The target is the bacterial flagellar motor switch protein FliG C-terminal domain-containing protein.

Target sequence: MGSLDKTTESMILSSIDGIDPDVANEIRKLRFKFEDVQKIDDEGIRLILREVSSEDLLVALKTASDELKIKIFTNMSDRIANMLQEDLKLLGPTKISAVEKAQQKIVSICRHLEENGTIMIGQGEALV

Starting nanobody binder, numbered sequentially along the chain: QVQLVESGGGLVQPGGSLRLSCAASGITSGYNAMGWYRQAPGKQRELVARSISDDLSAYADSVKGRFTISRDNDKSTVYLQMNSLKPEDTAVYYCNINIFDKLDLDLTDSWGQGTQVTVSS

A model of the two together, with the target as the first chain:
Amino acid sequence: MGSLDKTTESMILSSIDGIDPDVANEIRKLRFKFEDVQKIDDEGIRLILREVSSEDLLVALKTASDELKIKIFTNMSDRIANMLQEDLKLLGPTKISAVEKAQQKIVSICRHLEENGTIMIGQGEALV
Amino acid sequence: QVQLVESGGGLVQPGGSLRLSCAASGITSGYNAMGWYRQAPGKQRELVARSISDDLSAYADSVKGRFTISRDNDKSTVYLQMNSLKPEDTAVYYCNINIFDKLDLDLTDSWGQGTQVTVSS
Repeated sequence: MGSLDKTTESMILSSIDGIDPDVANEIRKLRFKFEDVQKIDDEGIRLILREVSSEDLLVALKTASDELKIKIFTNMSDRIANMLQEDLKLLGPTKISAVEKAQQKIVSICRHLEENGTIMIGQGEALV
Repeated sequence: QVQLVESGGGLVQPGGSLRLSCAASGITSGYNAMGWYRQAPGKQRELVARSISDDLSAYADSVKGRFTISRDNDKSTVYLQMNSLKPEDTAVYYCNINIFDKLDLDLTDSWGQGTQVTVSS
């Protein structure tokens, strides 16, 4: 039953695309969450990483899935990735609100880059 | 070319305190994490503390609560306040700076020549 919500959402967005693509795109932007960053292609990830501060990235990764961490770390040099992984291990307890704030900054960067045409959010599963 | 100059090492009794300083020059790029590593004879160099930003630092478990890293960005200087020193803290302490090249998403680093800290009675 829970999987129908995602399938239903995708079908609704595809229907809205057929009627008004601008509305569908605005809904996709509103639904974009930090974990959705892993769905952005490697070129887009690298462009995002150029805009994100090291502090915000480190704090945001505290609660990130392994899949998202892998996506990010494979788009930087081994030296940076190893340093960030070491810092994550040694970083003490962090307030969830601080993690969420850092994640929202990254989501905002993603939305800005999408608005100016630099990256594509929600790519791949656009249906006609 | 980045150059690092360390100072403040020396001989101190157990329980004593020292403050290390590391002044950096030649920094021309953004994002600079500065920190301290140490190496005792016959051991691998290990991270002691890293200042990631003005408000965020990482510490080795062995020094948490005893050592404090701070930075003065106007002077491009990082400090390590070492309190409650133990014989196990005896090592050469190296300053390190990590410079992020955001265009290449790569790291370059520079190291000081080290300053000796000896803790013995």

All structures and binding outcomes here are computed predictions rather than measurements.

## Mutant 1: position 103

Changing L to V at position 103, in the binder's CDR3, is predicted to be tolerated. Both residues hydrogen-bond to target R50 through their backbone, which probably explains why a shorter side chain makes little difference. The starting design remains the baseline.

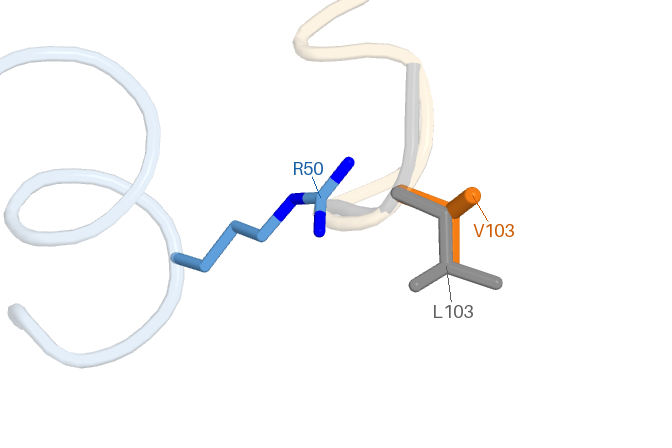
L to V at position 103 beside target R50, with the old side chain gray, the new one orange and target residues blue. Only one of the repeated predictions is pictured each time, with dashes for its possible hydrogen bonds; the text counts only contacts that most of the models share.

## Mutant 2: positions 52 and 106

With I to M at position 52 in CDR2 and D to Q at position 106 in CDR3, the modelled interaction gets much weaker. In the baseline, binder I52 rests against target L58 and D87, while binder D106 hydrogen-bonds to target S77. Longer, more flexible side chains may fit these sites poorly, but the mutant has no reliable pose to show which change matters. Neither is kept.

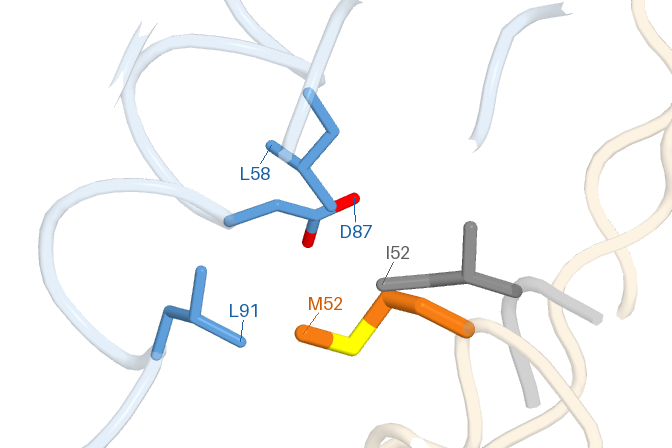
I to M at position 52, with target L58, D87 and L91.

## Mutant 3: positions 50 and 53

Two CDR2 changes, R to Y at position 50 and S to E at position 53, are together predicted to be severely damaging. Binder R50 forms salt bridges with target E86 and D87, which neutral tyrosine cannot replace. Binder S53 hydrogen-bonds to target E55, so glutamate here could bring like charges together. Both explanations are inferences, since the mutant cannot be placed with confidence. The baseline stands.

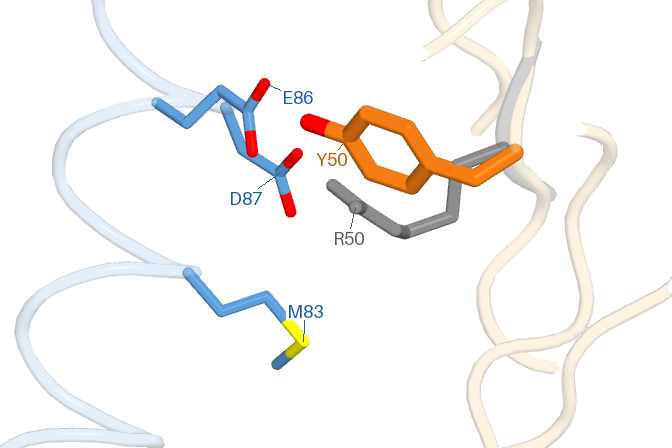
R to Y at position 50, overlaid on the baseline pose near target M83, E86 and D87.

## Mutant 4: positions 50 and 58

The modelled interaction becomes far weaker when R to M at position 50 accompanies A to Y at position 58, also in CDR2. Methionine lacks the charge needed to pair with target E86 and D87, and tyrosine may crowd the site where binder A58 meets target L90. No dependable pose emerges, and both changes are dropped. Mutants 3 and 4 together suggest that the arginine matters, although neither isolates it.

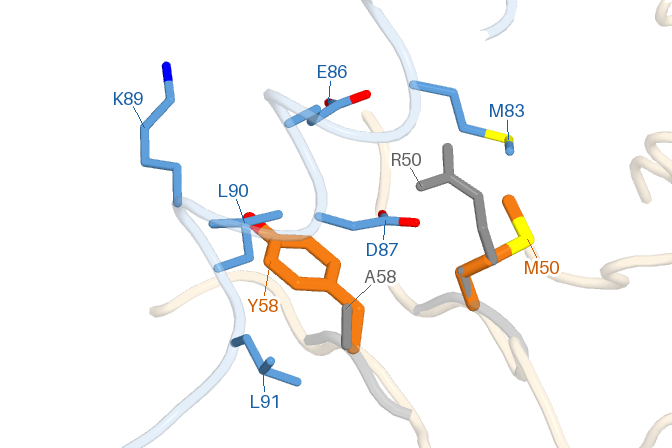
R to M at position 50 and A to Y at position 58, overlaid on the baseline pose near target E86, D87, L90 and L91.

## Mutant 5: position 103

L to Q at position 103 leaves the modelled interaction essentially unchanged. The backbone hydrogen bond to target R50 survives with polar glutamine, as it does with valine, so side-chain identity seems unimportant here. The baseline keeps leucine.

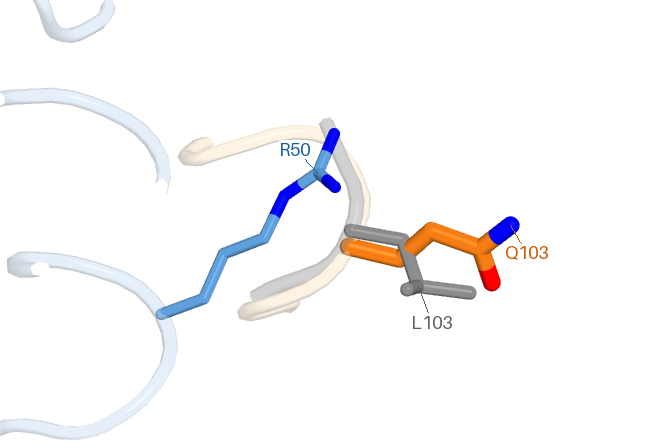
L to Q at position 103, next to target R50.

## Mutant 6: positions 59 and 109

Combining Y to Q at position 59 in CDR2 with D to Q at position 109 in CDR3 is predicted to be advantageous. Binder Y59 only grazes target L90, whereas Q59 forms a hydrogen bond with it, backbone to backbone. Binder Q109 gives up the salt bridge to target R79 and finds no lasting partner.

Elsewhere, binder A58 gains contact with target D87, and binder L105 with target R50. A slightly closer fit may outweigh the lost salt bridge, though neither change can be credited alone. This mutant becomes the baseline.

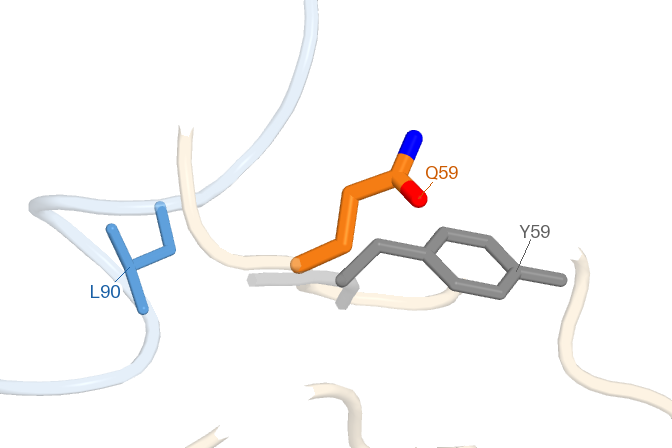
Y to Q at position 59, beside target L90.

## Mutant 7: positions 100 and 102

In CDR3, F to H at position 100 plus K to W at position 102 makes the modelled interaction weaker. Binder H100 keeps phenylalanine's contact with target M83 and adds a hydrogen bond to target S54. However, binder K102's hydrogen bond to the backbone of target V52 disappears, and tryptophan merely brushes the surrounding surface.

Binder Y37 also loses a hydrogen bond to target E86, and binder L105 its packing against target R50. Trading lysine's well-placed bond for loose bulk may be the cost, but the histidine could contribute too. The pair is set aside.

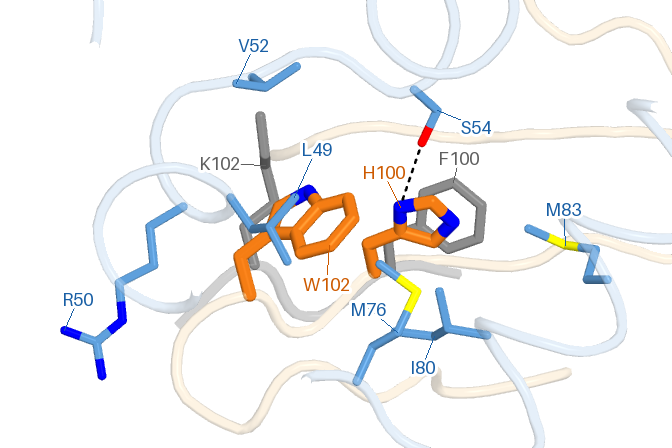
F to H at position 100 and K to W at position 102, with target R50, V52, S54, I80 and M83.

## Mutant 8: position 55

D to K at position 55, in CDR2, is predicted to be tolerated. The aspartate has no steady partner on the target, and lysine makes only glancing contact with target E55. Opposite charges seem to offer little without a settled pairing. The baseline retains aspartate.

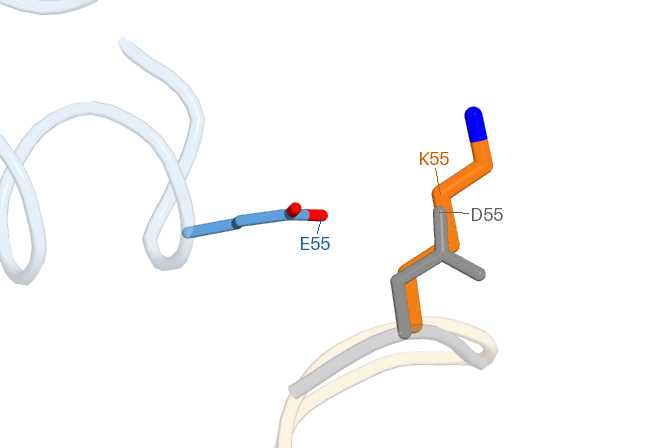
D to K at position 55, near target E55.

## Mutant 9: positions 59 and 109

The modelled interaction holds about level with Q to M at position 59 and Q to W at position 109. Binder M59 preserves the backbone bond to target L90, showing that it does not require glutamine. Binder W109 settles against target R79 and M83, but other contacts come and go, including the loss of binder L47's contact with target L90. Gains and losses may cancel. Both glutamines stay.

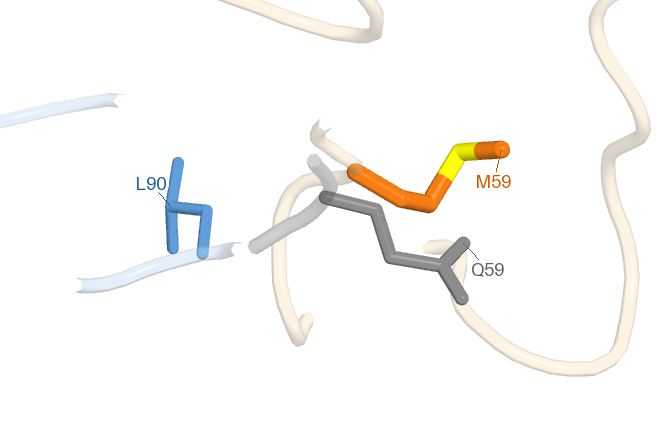
Q to M at position 59, beside target L90.

## Mutant 10: positions 55 and 106

Changing D to T at position 55 and D to S at position 106 is predicted to be highly damaging. Binder T55 just skims target E55. Binder S106 loses aspartate's hydrogen bond to target S77, and its neighbor L105 loses both its backbone bond to S77 and its packing against target M76.

Since position 55 accepts lysine, the change at 106 is the likelier cause: aspartate may hold this stretch of CDR3 against the target loop. Neither change is carried forward.

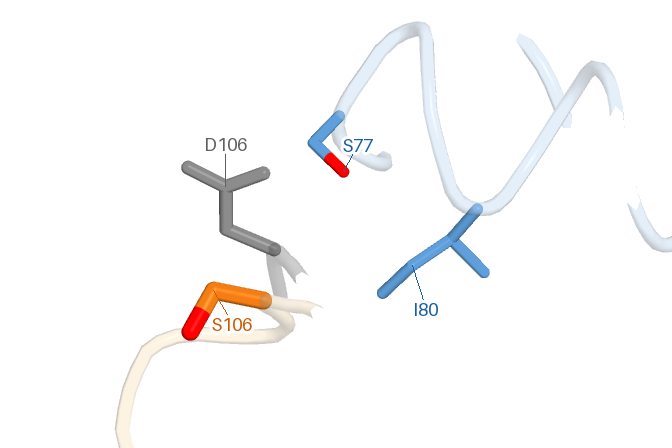
D to S at position 106, with target S77 and I80.

## Mutant 11: position 98

With N to Q at position 98, in CDR3, the modelled interaction gets weaker. Both amides touch target M83, but the binder's framework loses contacts: Y37 no longer bonds to target E86, and L47 leaves target E86 and L90. The extra methylene may nudge the binder away from this helix. Asparagine stays.

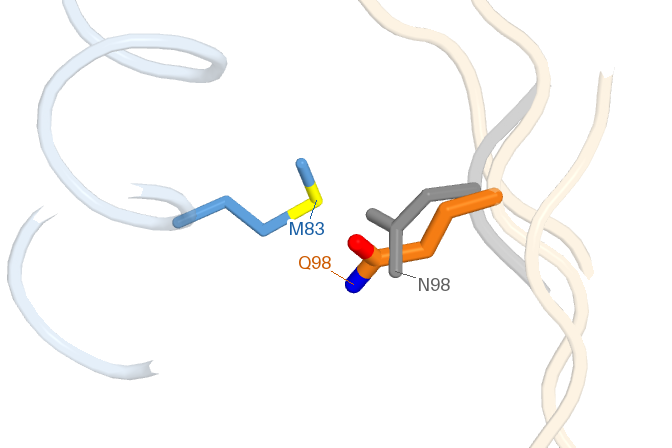
N to Q at position 98, against target M83.

## Mutant 12: positions 102 and 106

K to N at position 102, together with D to H at position 106, is predicted to be very damaging. The baseline residues hydrogen-bond to the backbone of target V52 and to target S77, respectively. Asparagine may lack lysine's reach, and histidine differs from aspartate in both shape and charge. With no trustworthy pose for the mutant, these remain inferences. Both changes are discarded.

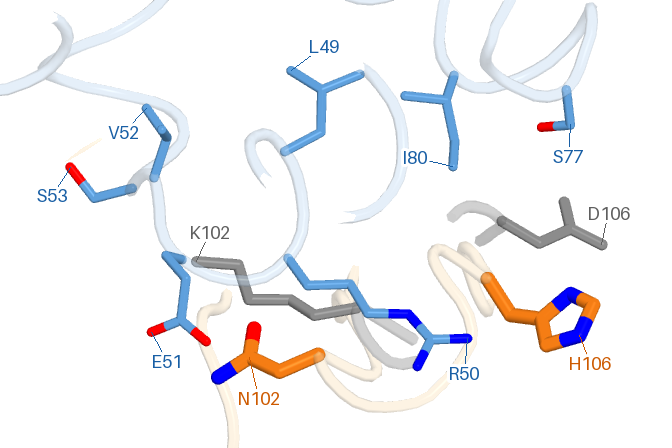
K to N at position 102 and D to H at position 106, with target R50, V52, S77 and I80.

## Mutant 13: position 56

The modelled interaction gets much weaker with L to E at position 56, in CDR2. Binder L56 lies against target E55 and L91. Glutamate would put a negative charge beside both an acid and a hydrophobic side chain, a plausible reason why no convincing pose is found. The baseline keeps leucine.

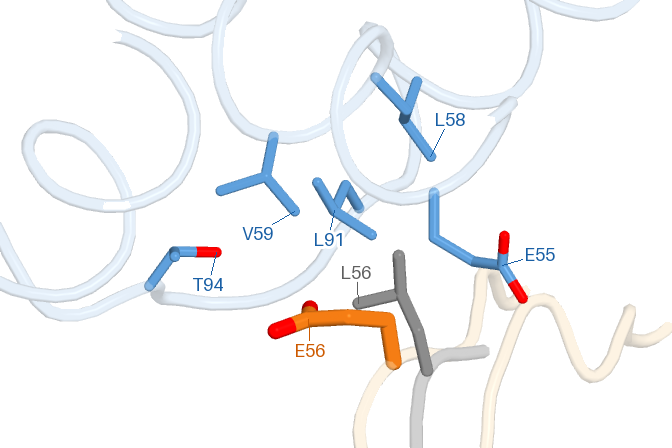
L to E at position 56, among target E55, L58, V59 and L91.

## Mutant 14: position 58

A to V at position 58 is predicted to be advantageous. Valine keeps alanine's contacts with target D87 and L90 and also reaches target L91, while binder Y31 gains a bond to the backbone of target S54. Binder L56 loses contact with L91, and binder Q59 loses its backbone bond to L90.

A modest increase in hydrophobic bulk seems to suit this leucine patch, whereas the tyrosine of mutant 4 may be too large. The valine mutant is the new baseline.

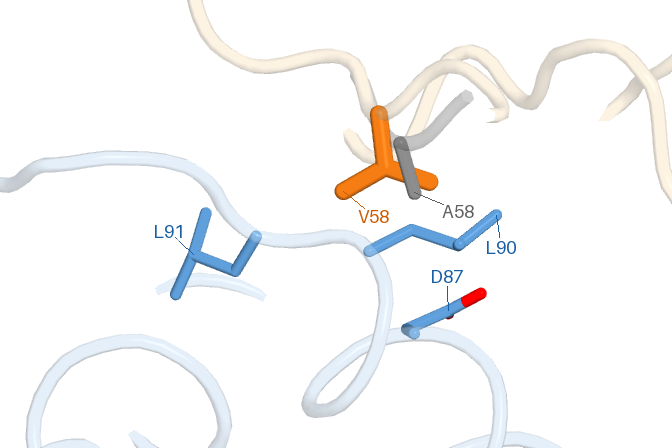
A to V at position 58, with target D87, L90 and L91.

## Mutant 15: position 107

Changing L to Y at position 107, in CDR3, has no clear effect on the modelled interaction. Both residues lie across target R79, I80 and M83 and use their backbone to hydrogen-bond to R79. The site apparently has room for a ring without rewarding it, and shifts elsewhere bring no net benefit. Leucine is retained.

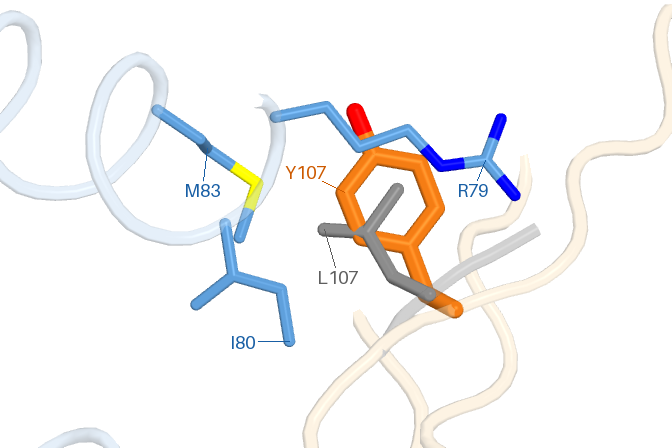
L to Y at position 107, against target R79, I80 and M83.

## Mutant 16: positions 31 and 33

In CDR1, Y to E at position 31 and A to I at position 33 together make the modelled interaction stronger. Binder E31 keeps tyrosine's hydrogen bonds to the side chain and backbone of target S54, and also nestles against target S53 and S54. Binder I33 lightly touches target S54 and M83, where alanine has no steady contact.

Binder F100 gains contact with target I80 and binder L56 regains target L91, although a few other contacts lapse. A snugger fit around the target serines may explain the gain, but the two contributions cannot be separated. Both changes enter the baseline.

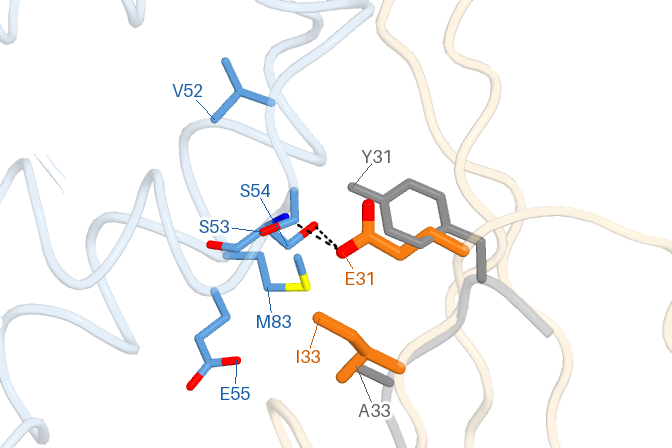
Y to E at position 31 and A to I at position 33, with target S53, S54, E55 and M83.

## Mutant 17: position 107

On the updated baseline, L to Y at position 107 is again predicted to be tolerated. Tyrosine keeps the backbone bond to target R79 and the contacts with target I80 and M83, though it no longer packs against R79. The larger side chain still seems to add nothing, so leucine stays.

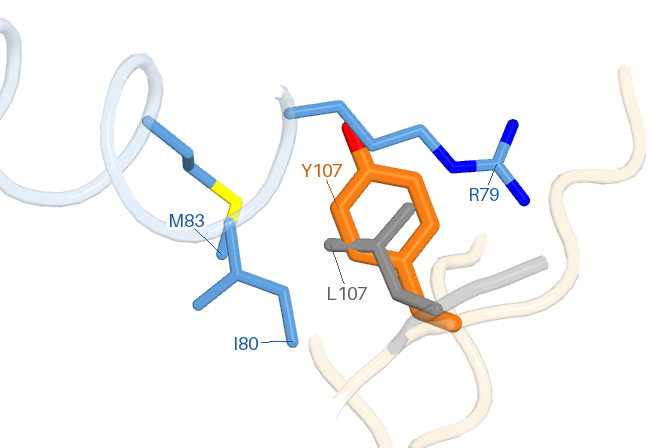
L to Y at position 107 on the updated baseline, with target R79, I80 and M83.

## What the predictions favor

The best design is mutant 16, predicted to bind far better than the start, with a confidently modelled interface. It carries Y to E at position 31, A to I at 33, A to V at 58, Y to Q at 59 and D to Q at 109.

Final sequence: QVQLVESGGGLVQPGGSLRLSCAASGITSGENIMGWYRQAPGKQRELVARSISDDLSVQADSVKGRFTISRDNDKSTVYLQMNSLKPEDTAVYYCNINIFDKLDLDLTQSWGQGTQVTVSS

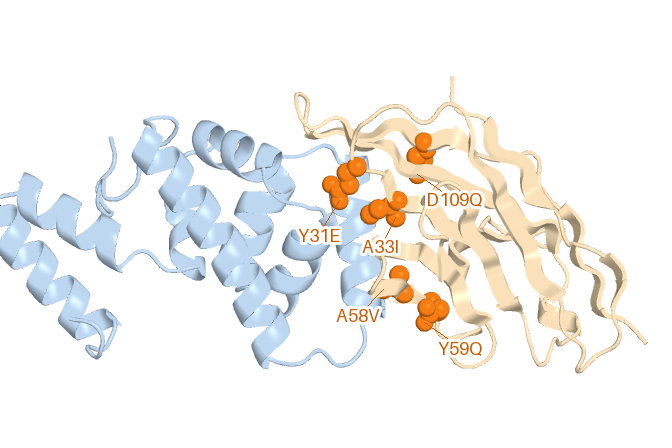
The final complex, with the target pale blue, the binder pale orange and side chains that differ from the start as orange spheres.

Along CDR2, the predictions favor a positive binder R50 facing target E86 and D87, and a small hydrogen-bonding S53 facing target E55. Hydrophobic side chains suit the target's leucines: binder I52 meets L58, binder L56 meets L91, and the compact binder V58 meets L90 and L91. In CDR1, the favored pair is E31, bonding to target S54, with I33 nearby.

In CDR3, the binder's short N98, aromatic F100, and leucine or tyrosine at 107 cover the target helix around I80 and M83. Binder K102 reaches the backbone of target V52, while binder L105 and D106 hold the target loop at M76 and S77. Binder positions 55, 59, 103 and 109 appear more permissive.

The clearest changes to avoid are an acid at binder position 56 and a longer amide at 98. Replacing binder R50, K102 or D106 also looks risky, although that evidence comes entirely from paired changes.